How do you grip a surface where acidic side chains sit among exposed hydrophobic and aromatic ones? That is the problem at this site on a Myb/SANT-like domain-containing protein from Solanum. A binder, here a nanobody, has to cover the greasy parts of these helices and loops without burying a charge that has no partner.

Target: MEIQKSSMQPAKRSRRSTPSTQRTWTPTEESTLINGLKELCVNGWRADNGTFRPGYLMELEHYLRERHPESGLKSEPHVNSKLKFWKRSYASLSLLKGRNGLGFQYSDGTIIIDDPKEWDKFLKDEPGASNMNTKKWPLFADWEEIFGKDRQLENMQKGH

Starting nanobody: QLQLVESGGGLVQAGGSLRLSCTASGFVVLMGWFRQGPGKEREFVASIRWIIGRTNYADSVKGRFTISRDNAKNTLYLQMNSLKSEDTAVYYCAATTQYTDELRLPEEDADYWGKGTRVTVSS

Folding the sequences together gives this model.
Amino acid sequence: MEIQKSSMQPAKRSRRSTPSTQRTWTPTEESTLINGLKELCVNGWRADNGTFRPGYLMELEHYLRERHPESGLKSEPHVNSKLKFWKRSYASLSLLKGRNGLGFQYSDGTIIIDDPKEWDKFLKDEPGASNMNTKKWPLFADWEEIFGKDRQLENMQKGH
Amino acid sequence: QLQLVESGGGLVQAGGSLRLSCTASGFVVLMGWFRQGPGKEREFVASIRWIIGRTNYADSVKGRFTISRDNAKNTLYLQMNSLKSEDTAVYYCAATTQYTDELRLPEEDADYWGKGTRVTVSS
Repeated sequence: MEIQKSSMQPAKRSRRSTPSTQRTWTPTEESTLINGLKELCVNGWRADNGTFRPGYLMELEHYLRERHPESGLKSEPHVNSKLKFWKRSYASLSLLKGRNGLGFQYSDGTIIIDDPKEWDKFLKDEPGASNMNTKKWPLFADWEEIFGKDRQLENMQKGH
Repeated sequence: QLQLVESGGGLVQAGGSLRLSCTASGFVVLMGWFRQGPGKEREFVASIRWIIGRTNYADSVKGRFTISRDNAKNTLYLQMNSLKSEDTAVYYCAATTQYTDELRLPEEDADYWGKGTRVTVSS
């Protein structure tokens, strides 16, 4: 039986394992994750530096499994990747919100650009915010409650 | 150190009800209740995994006892209904602060214990 020949398929899709980008979260799953994070915050899982205690990702996996038993969401890669994305998004939006009215603004989940030159200046300093104006960010208030005192995120936001 | 303080024990007639409370002084992963009757070994009654809310009960108390929590007061409760004379025991609040994959609290994982509150069920 001929199984593998030396001629190789294009490597376009054959071996890519991109765990976080392959799983789409439903709004109810996202809401559950938000609620789980808030439970951790009020129950002493947040350490002195504002980050969560070891084991918190597995606790969130259990929290999700209890409420969405057929979701298949795992602490790694799904919860970890989702939290990393949320933290980065929160950091960028917080900086943007701190500069509201300087030719652009964040209001009620939306980025509005009044002066494209000022937006371009902002993006030069904060390239991670590119394309955030094309999306809505309804969870920012929740992220502020969960991540707003995290010194690690404040260090990532340093700009001056 | 985590401190656990129970209250609510007392004398009650068979068929009656009683509610135990246990206030924790800090962070917990799992909390639960154990009991030790006269001349018996300490036995599991019920536990709750604090964050996720998963509860477990000993077969002898299922349907009669309800474990619950109040996050704002960091307090564990045990509502005991339809009490029987065999429920007479000292009830101990127990907890662990160490991460575990367990969804219930095994006695060997209970690192912190209260002093106990006595429940006596008269016939």

Numbering is sequential along each chain, so it follows no antibody scheme. All structures and binding calls are predictions, with no experiment behind them. Each design is compared with the best so far, which I call the parent sequence.

The first design makes the swaps I51W and R54Y. Binder Ile51 nestles among target Glu39, Leu40, Asn43, Trp45, Glu59 and Tyr63, while binder Arg54 forms a salt bridge with target Glu66. For this variant, predicted affinity declines sharply, and no reliable binding mode emerges. Tryptophan may be too bulky for such an enclosed spot, though the swaps cannot be separated.

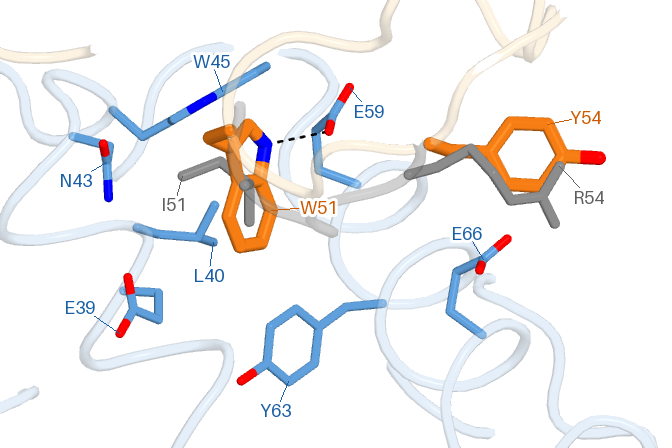
I51W and R54Y near target Leu40, Trp45, Tyr63 and Glu66, with old side chains gray, new ones orange and target residues blue. These views use one predicted model apiece and draw its polar contacts as dashes; some don't hold up in repeat predictions, and the text doesn't count them.

Next come F27D and Y99H. Binder Phe27 lies against target Gly44, Trp45 and Arg53, and binder Tyr99 against target Gly55 and Met58. The result is predicted to be a far poorer binder than the parent sequence, with no dependable placement. One possible cost is stripping water from a carboxylate where a ring used to lie.

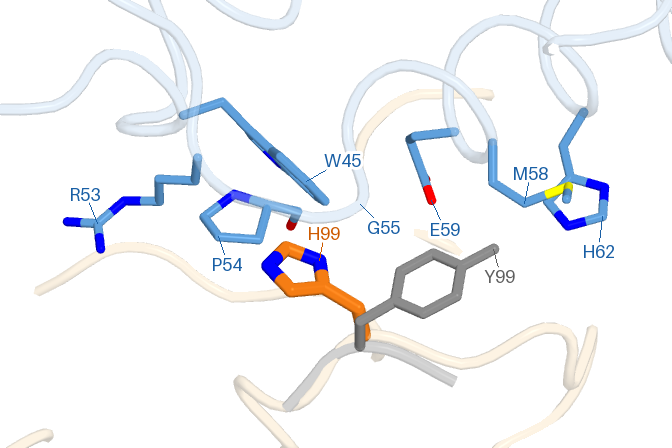
Y99H, overlaid on the parent's pose, near target Gly55 and Met58.

I51L, I52S and D101K go in together. Besides Ile51, they replace binder Ile52, which touches target His62 and Tyr63, and binder Asp101, which grazes target Met58 and His62. The computed call is greatly weakened binding. Binder Leu51 loses target Asn43 and Trp45, binder Ser52 loses target Tyr63, and binder Lys101 finds no lasting partner. Looser packing or the reversed charge could be responsible.

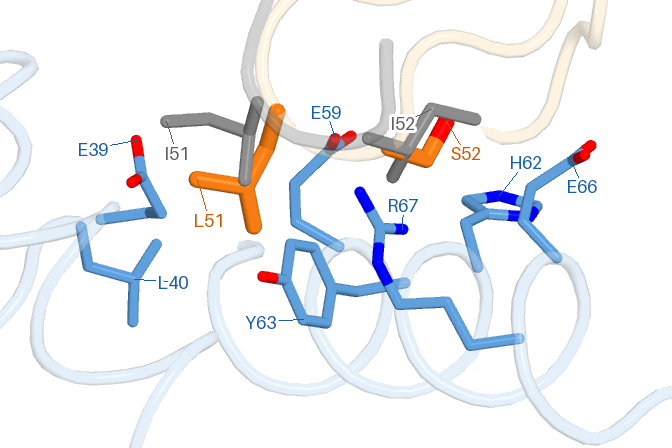
I51L and I52S near target Leu40, His62, Tyr63 and Arg67.

F27T and V28I replace the binder's ring on the target's Trp45 loop and the neighboring valine, which only brushes that tryptophan. Predicted affinity is roughly retained. Both new side chains make only glancing contact, which suggests the ring is dispensable in this background. The starting nanobody remains the parent sequence.

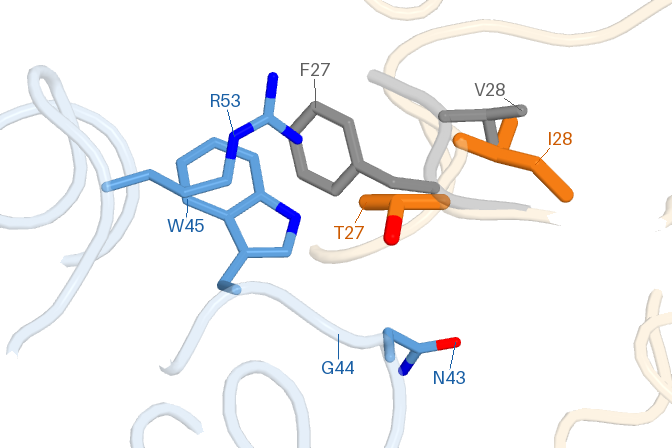
F27T and V28I beside target Asn43, Gly44, Trp45 and Arg53.

Now take Y99T and P106S. Binder Tyr99 covers target Gly55 and Met58, while binder Pro106 has no persistent contact. For this variant, predicted affinity improves. The threonine still meets target Met58, and target His62 gains packing from binder Arg49 and a hydrogen bond from binder Asp101. A smaller residue may let the loop settle differently, but so might removing a proline. Both swaps carry forward.

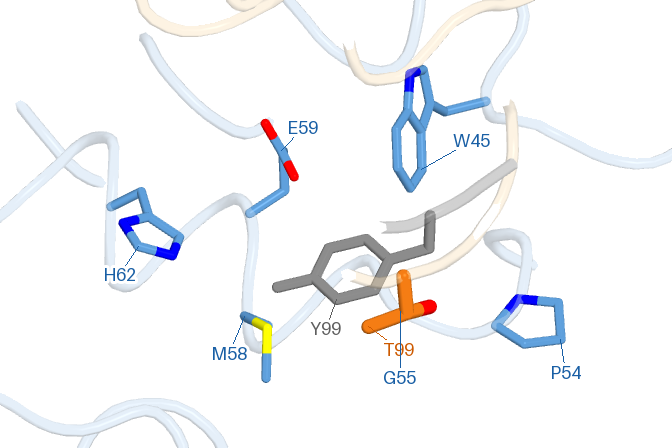
Y99T near target Gly55, Met58 and His62.

F27S, V28M and I52V alter the two binder positions facing target Trp45 and the isoleucine resting on target His62 and Tyr63. This is modelled as a better binder than the parent sequence. Binder Ser27 hydrogen-bonds to the backbone of target Asn43, and binder Val52 adds target Glu66 to its contacts. Elsewhere, binder Thr97 and Asp101 gain backbone hydrogen bonds to target Arg53 and His62, respectively, and binder Leu103 reaches that histidine. The benefit may be spread across the interface, and all three swaps are kept.

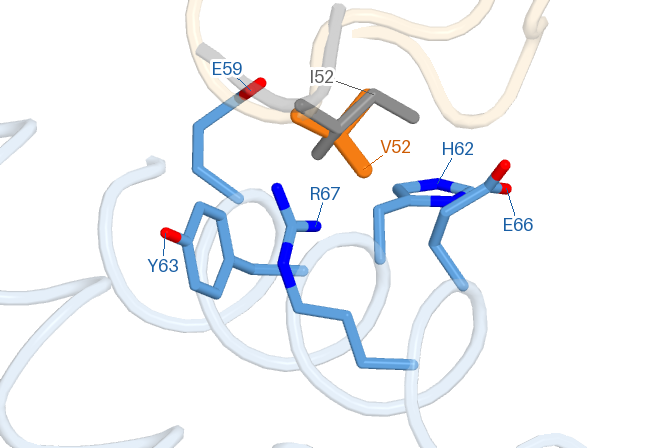
I52V near target His62, Tyr63 and Glu66.

Another design combines W50T, I51M and T100F. Binder Trp50 hydrogen-bonds to target Asn43, binder Ile51 fills the space by target Leu40 and Trp45, and binder Thr100 skims target Met58. The predicted call is much weaker binding, with no convincing complex. Threonine probably cannot match the reach of the indole NH, and flexible methionine may fit less snugly than branched isoleucine.

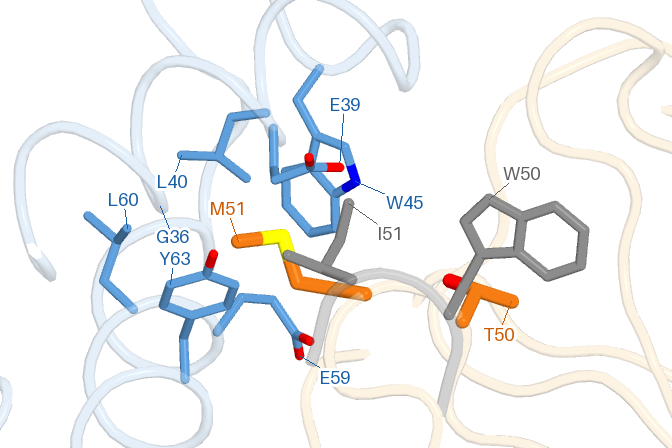
I51M and W50T near target Glu39, Leu40, Trp45 and Tyr63.

R54F, T99V and L103F replace the binder's arginine paired with target Glu66, its threonine on target Gly55 and Met58, and its leucine on target His62. Expected affinity is diminished versus the parent sequence. The new residues touch the same partners, but the salt bridge goes, as does the backbone hydrogen bond between binder Asp101 and target His62. Binder Ser27 switches from target Asn43 to Arg53, and binder Val52 leaves target Tyr63, suggesting a shifted fit.

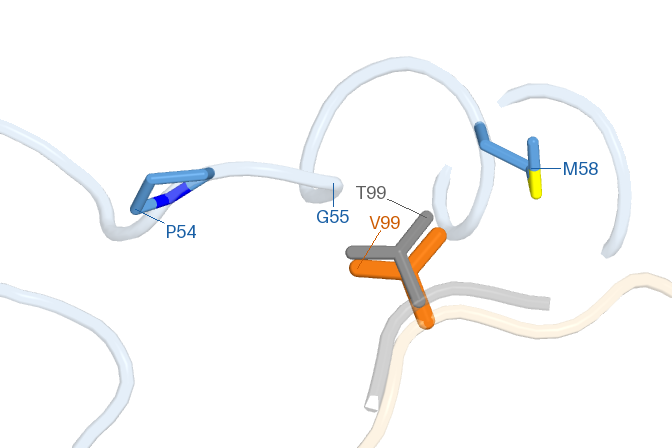
T99V beside target Pro54, Gly55 and Met58.

Consider R49Y, R54H and L103G. The two binder arginines pair with target Glu59 and Glu66, and binder Arg49 and Leu103 both lean on target His62. Here computed affinity declines steeply, and the binder's position becomes uncertain. Removing two positive charges opposite an acidic helix is a plausible cause.

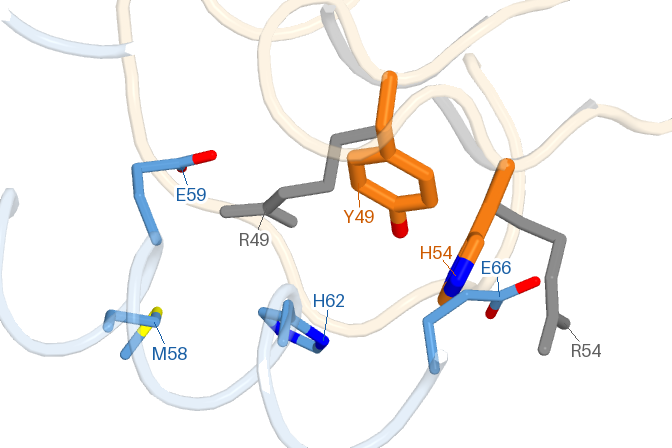
R49Y and R54H, overlaid on the parent's pose, near target Glu59, His62 and Glu66.

V52N and T99L change binder Val52, which contacts target His62, Tyr63 and Glu66, and binder Thr99, which sits on target Gly55 and Met58. The prediction is a far poorer binder than the parent sequence. There is no trustworthy structure to explain it, though leucine might crowd the target backbone, or the asparagine amide might be buried unpaired.

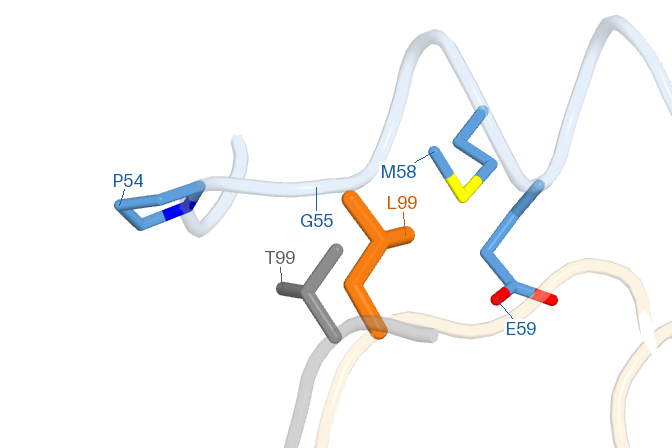
T99L, overlaid on the parent's pose, near target Gly55 and Met58.

W50Q, R54H and D101L replace three binder residues that make polar contacts, with target Asn43, Glu66 and His62 respectively. The modelled call is severely weakened binding, without a well-defined pose. Leucine has no side-chain hydrogen-bonding group and histidine is mostly neutral, so several polar links probably fail together.

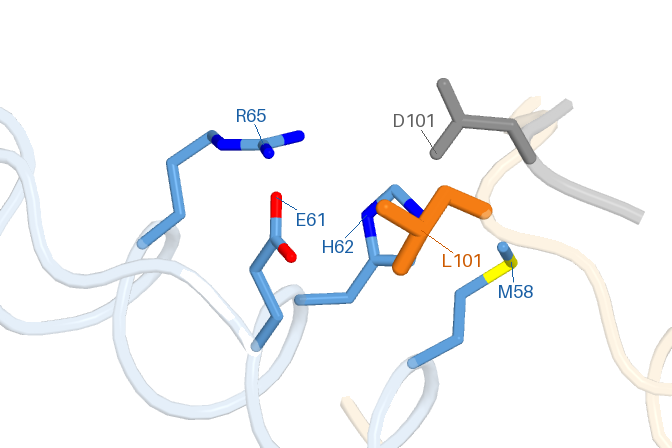
D101L, overlaid on the parent's pose, near target Met58, Glu61, His62 and Arg65.

With R49I, R54L and D101S, the binder residues swapped are the partners of target Glu59, Glu66 and His62. Predicted affinity is greatly diminished versus the parent sequence, and the complex cannot be modelled reliably. Aliphatic side chains would leave the glutamates uncompensated, though no single swap can be blamed.

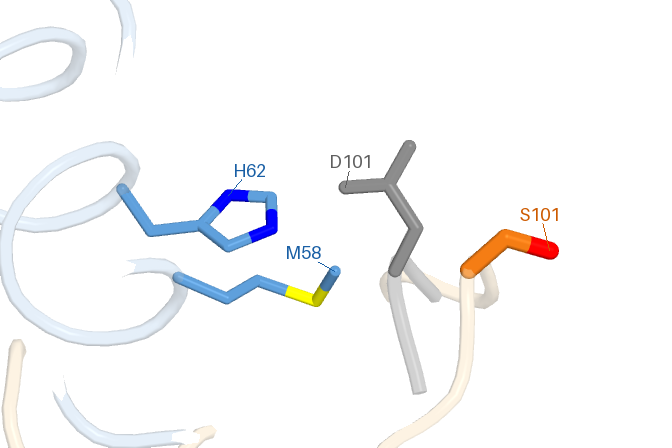
D101S, overlaid on the parent's pose, beside target Met58 and His62.

Then come S27F, V52S and R54G. Binder Ser27 bonds to the backbone of target Asn43, binder Val52 touches target His62, Tyr63 and Glu66, and binder Arg54 pairs with that glutamate. For this variant, predicted affinity improves. Binder Phe27 again covers target Gly44, Trp45 and Arg53. Binder Ser52 keeps target His62 and Tyr63 and makes a backbone hydrogen bond to target Arg67. Binder Gly54 hardly reaches target Glu66, and binder Thr97, Thr99 and Leu103 each lose a contact, but binder Asp101 gains a salt bridge with target Arg65. The ring and new ion pair may outweigh the losses, and this becomes the parent sequence.

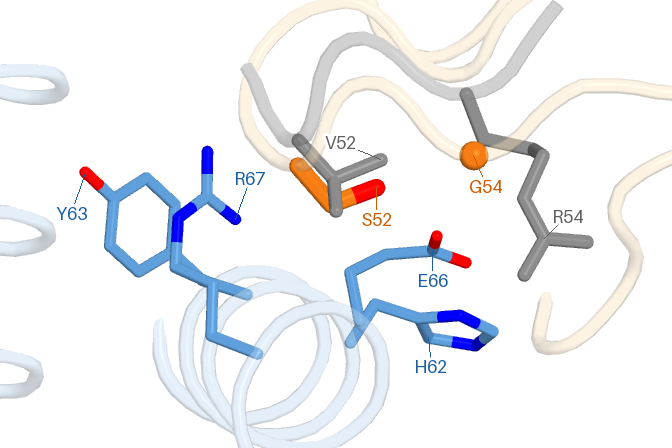
V52S and R54G near target His62, Tyr63, Glu66 and Arg67.

V29K and R49L replace binder Val29, which rests on target Trp45, and binder Arg49, which engages target Glu59 and His62. This is expected to be a much poorer binder than the parent sequence, and no credible arrangement appears. It plausibly puts charge on a hydrophobic contact while removing charge where it has a partner.

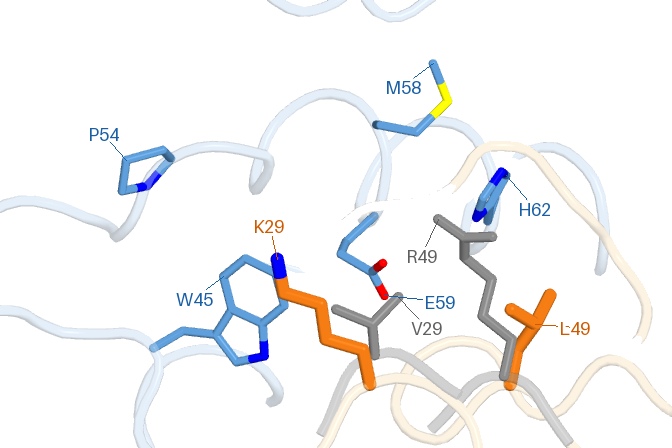
V29K and R49L near target Trp45, Glu59 and His62.

V29I, G54D and T99V change the binder's valine on target Trp45, its glycine just reaching target Glu66, and its threonine grazing target Pro54 and Gly55. The computed call is weakened binding relative to the parent sequence. The isoleucine keeps target Trp45 and the new valine meets target Gly55 and Met58, but binder Asp54 presses against the equally negative target Glu66. That repulsion may contribute, as may the loss of the salt bridge to target Arg65.

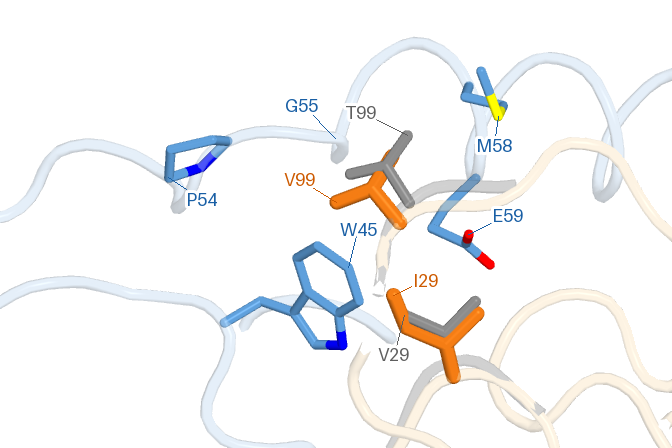
T99V and V29I near target Trp45, Gly55 and Met58.

The best design overall is the one produced by S27F, V52S and R54G. It differs from the start by V28M, I52S, R54G, Y99T and P106S, and is predicted to bind far better, with a confidently modelled interface.

Final nanobody: QLQLVESGGGLVQAGGSLRLSCTASGFMVLMGWFRQGPGKEREFVASIRWISGGTNYADSVKGRFTISRDNAKNTLYLQMNSLKSEDTAVYYCAATTQTTDELRLSEEDADYWGKGTRVTVSS

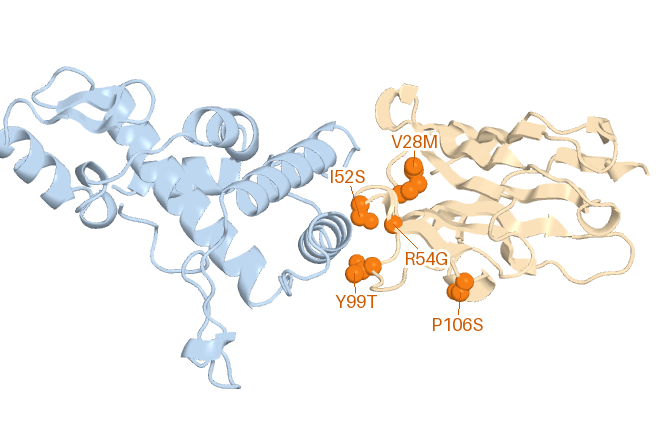
The final complex, with the target pale blue, the binder pale orange and side chains that differ from the start as orange spheres.

So what does this target want? The predictions favor a hydrophobic center, with binder Ile51 against target Leu40 and Trp45, and binder Val29 and Phe27 also on that tryptophan, although small hydroxyl residues are tolerated in place of the ring. Around it they favor matched polar groups: binder Arg49 for target Glu59, binder Trp50 for target Asn43, binder Asn71 for target Glu39, and binder Asp101 for target His62 and Arg65. Compact residues suit binder positions 52 and 99, serine and threonine in the best design, and glycine at 54 suggests that the salt bridge to target Glu66 is optional.

The predictions argue against an acid facing target Glu66 or a charge beside target Trp45. Every design that replaces binder Arg49, Trp50, Ile51 or Asp101 fares far worse, always alongside other swaps, so their individual importance is an inference, but those are the residues I would leave alone.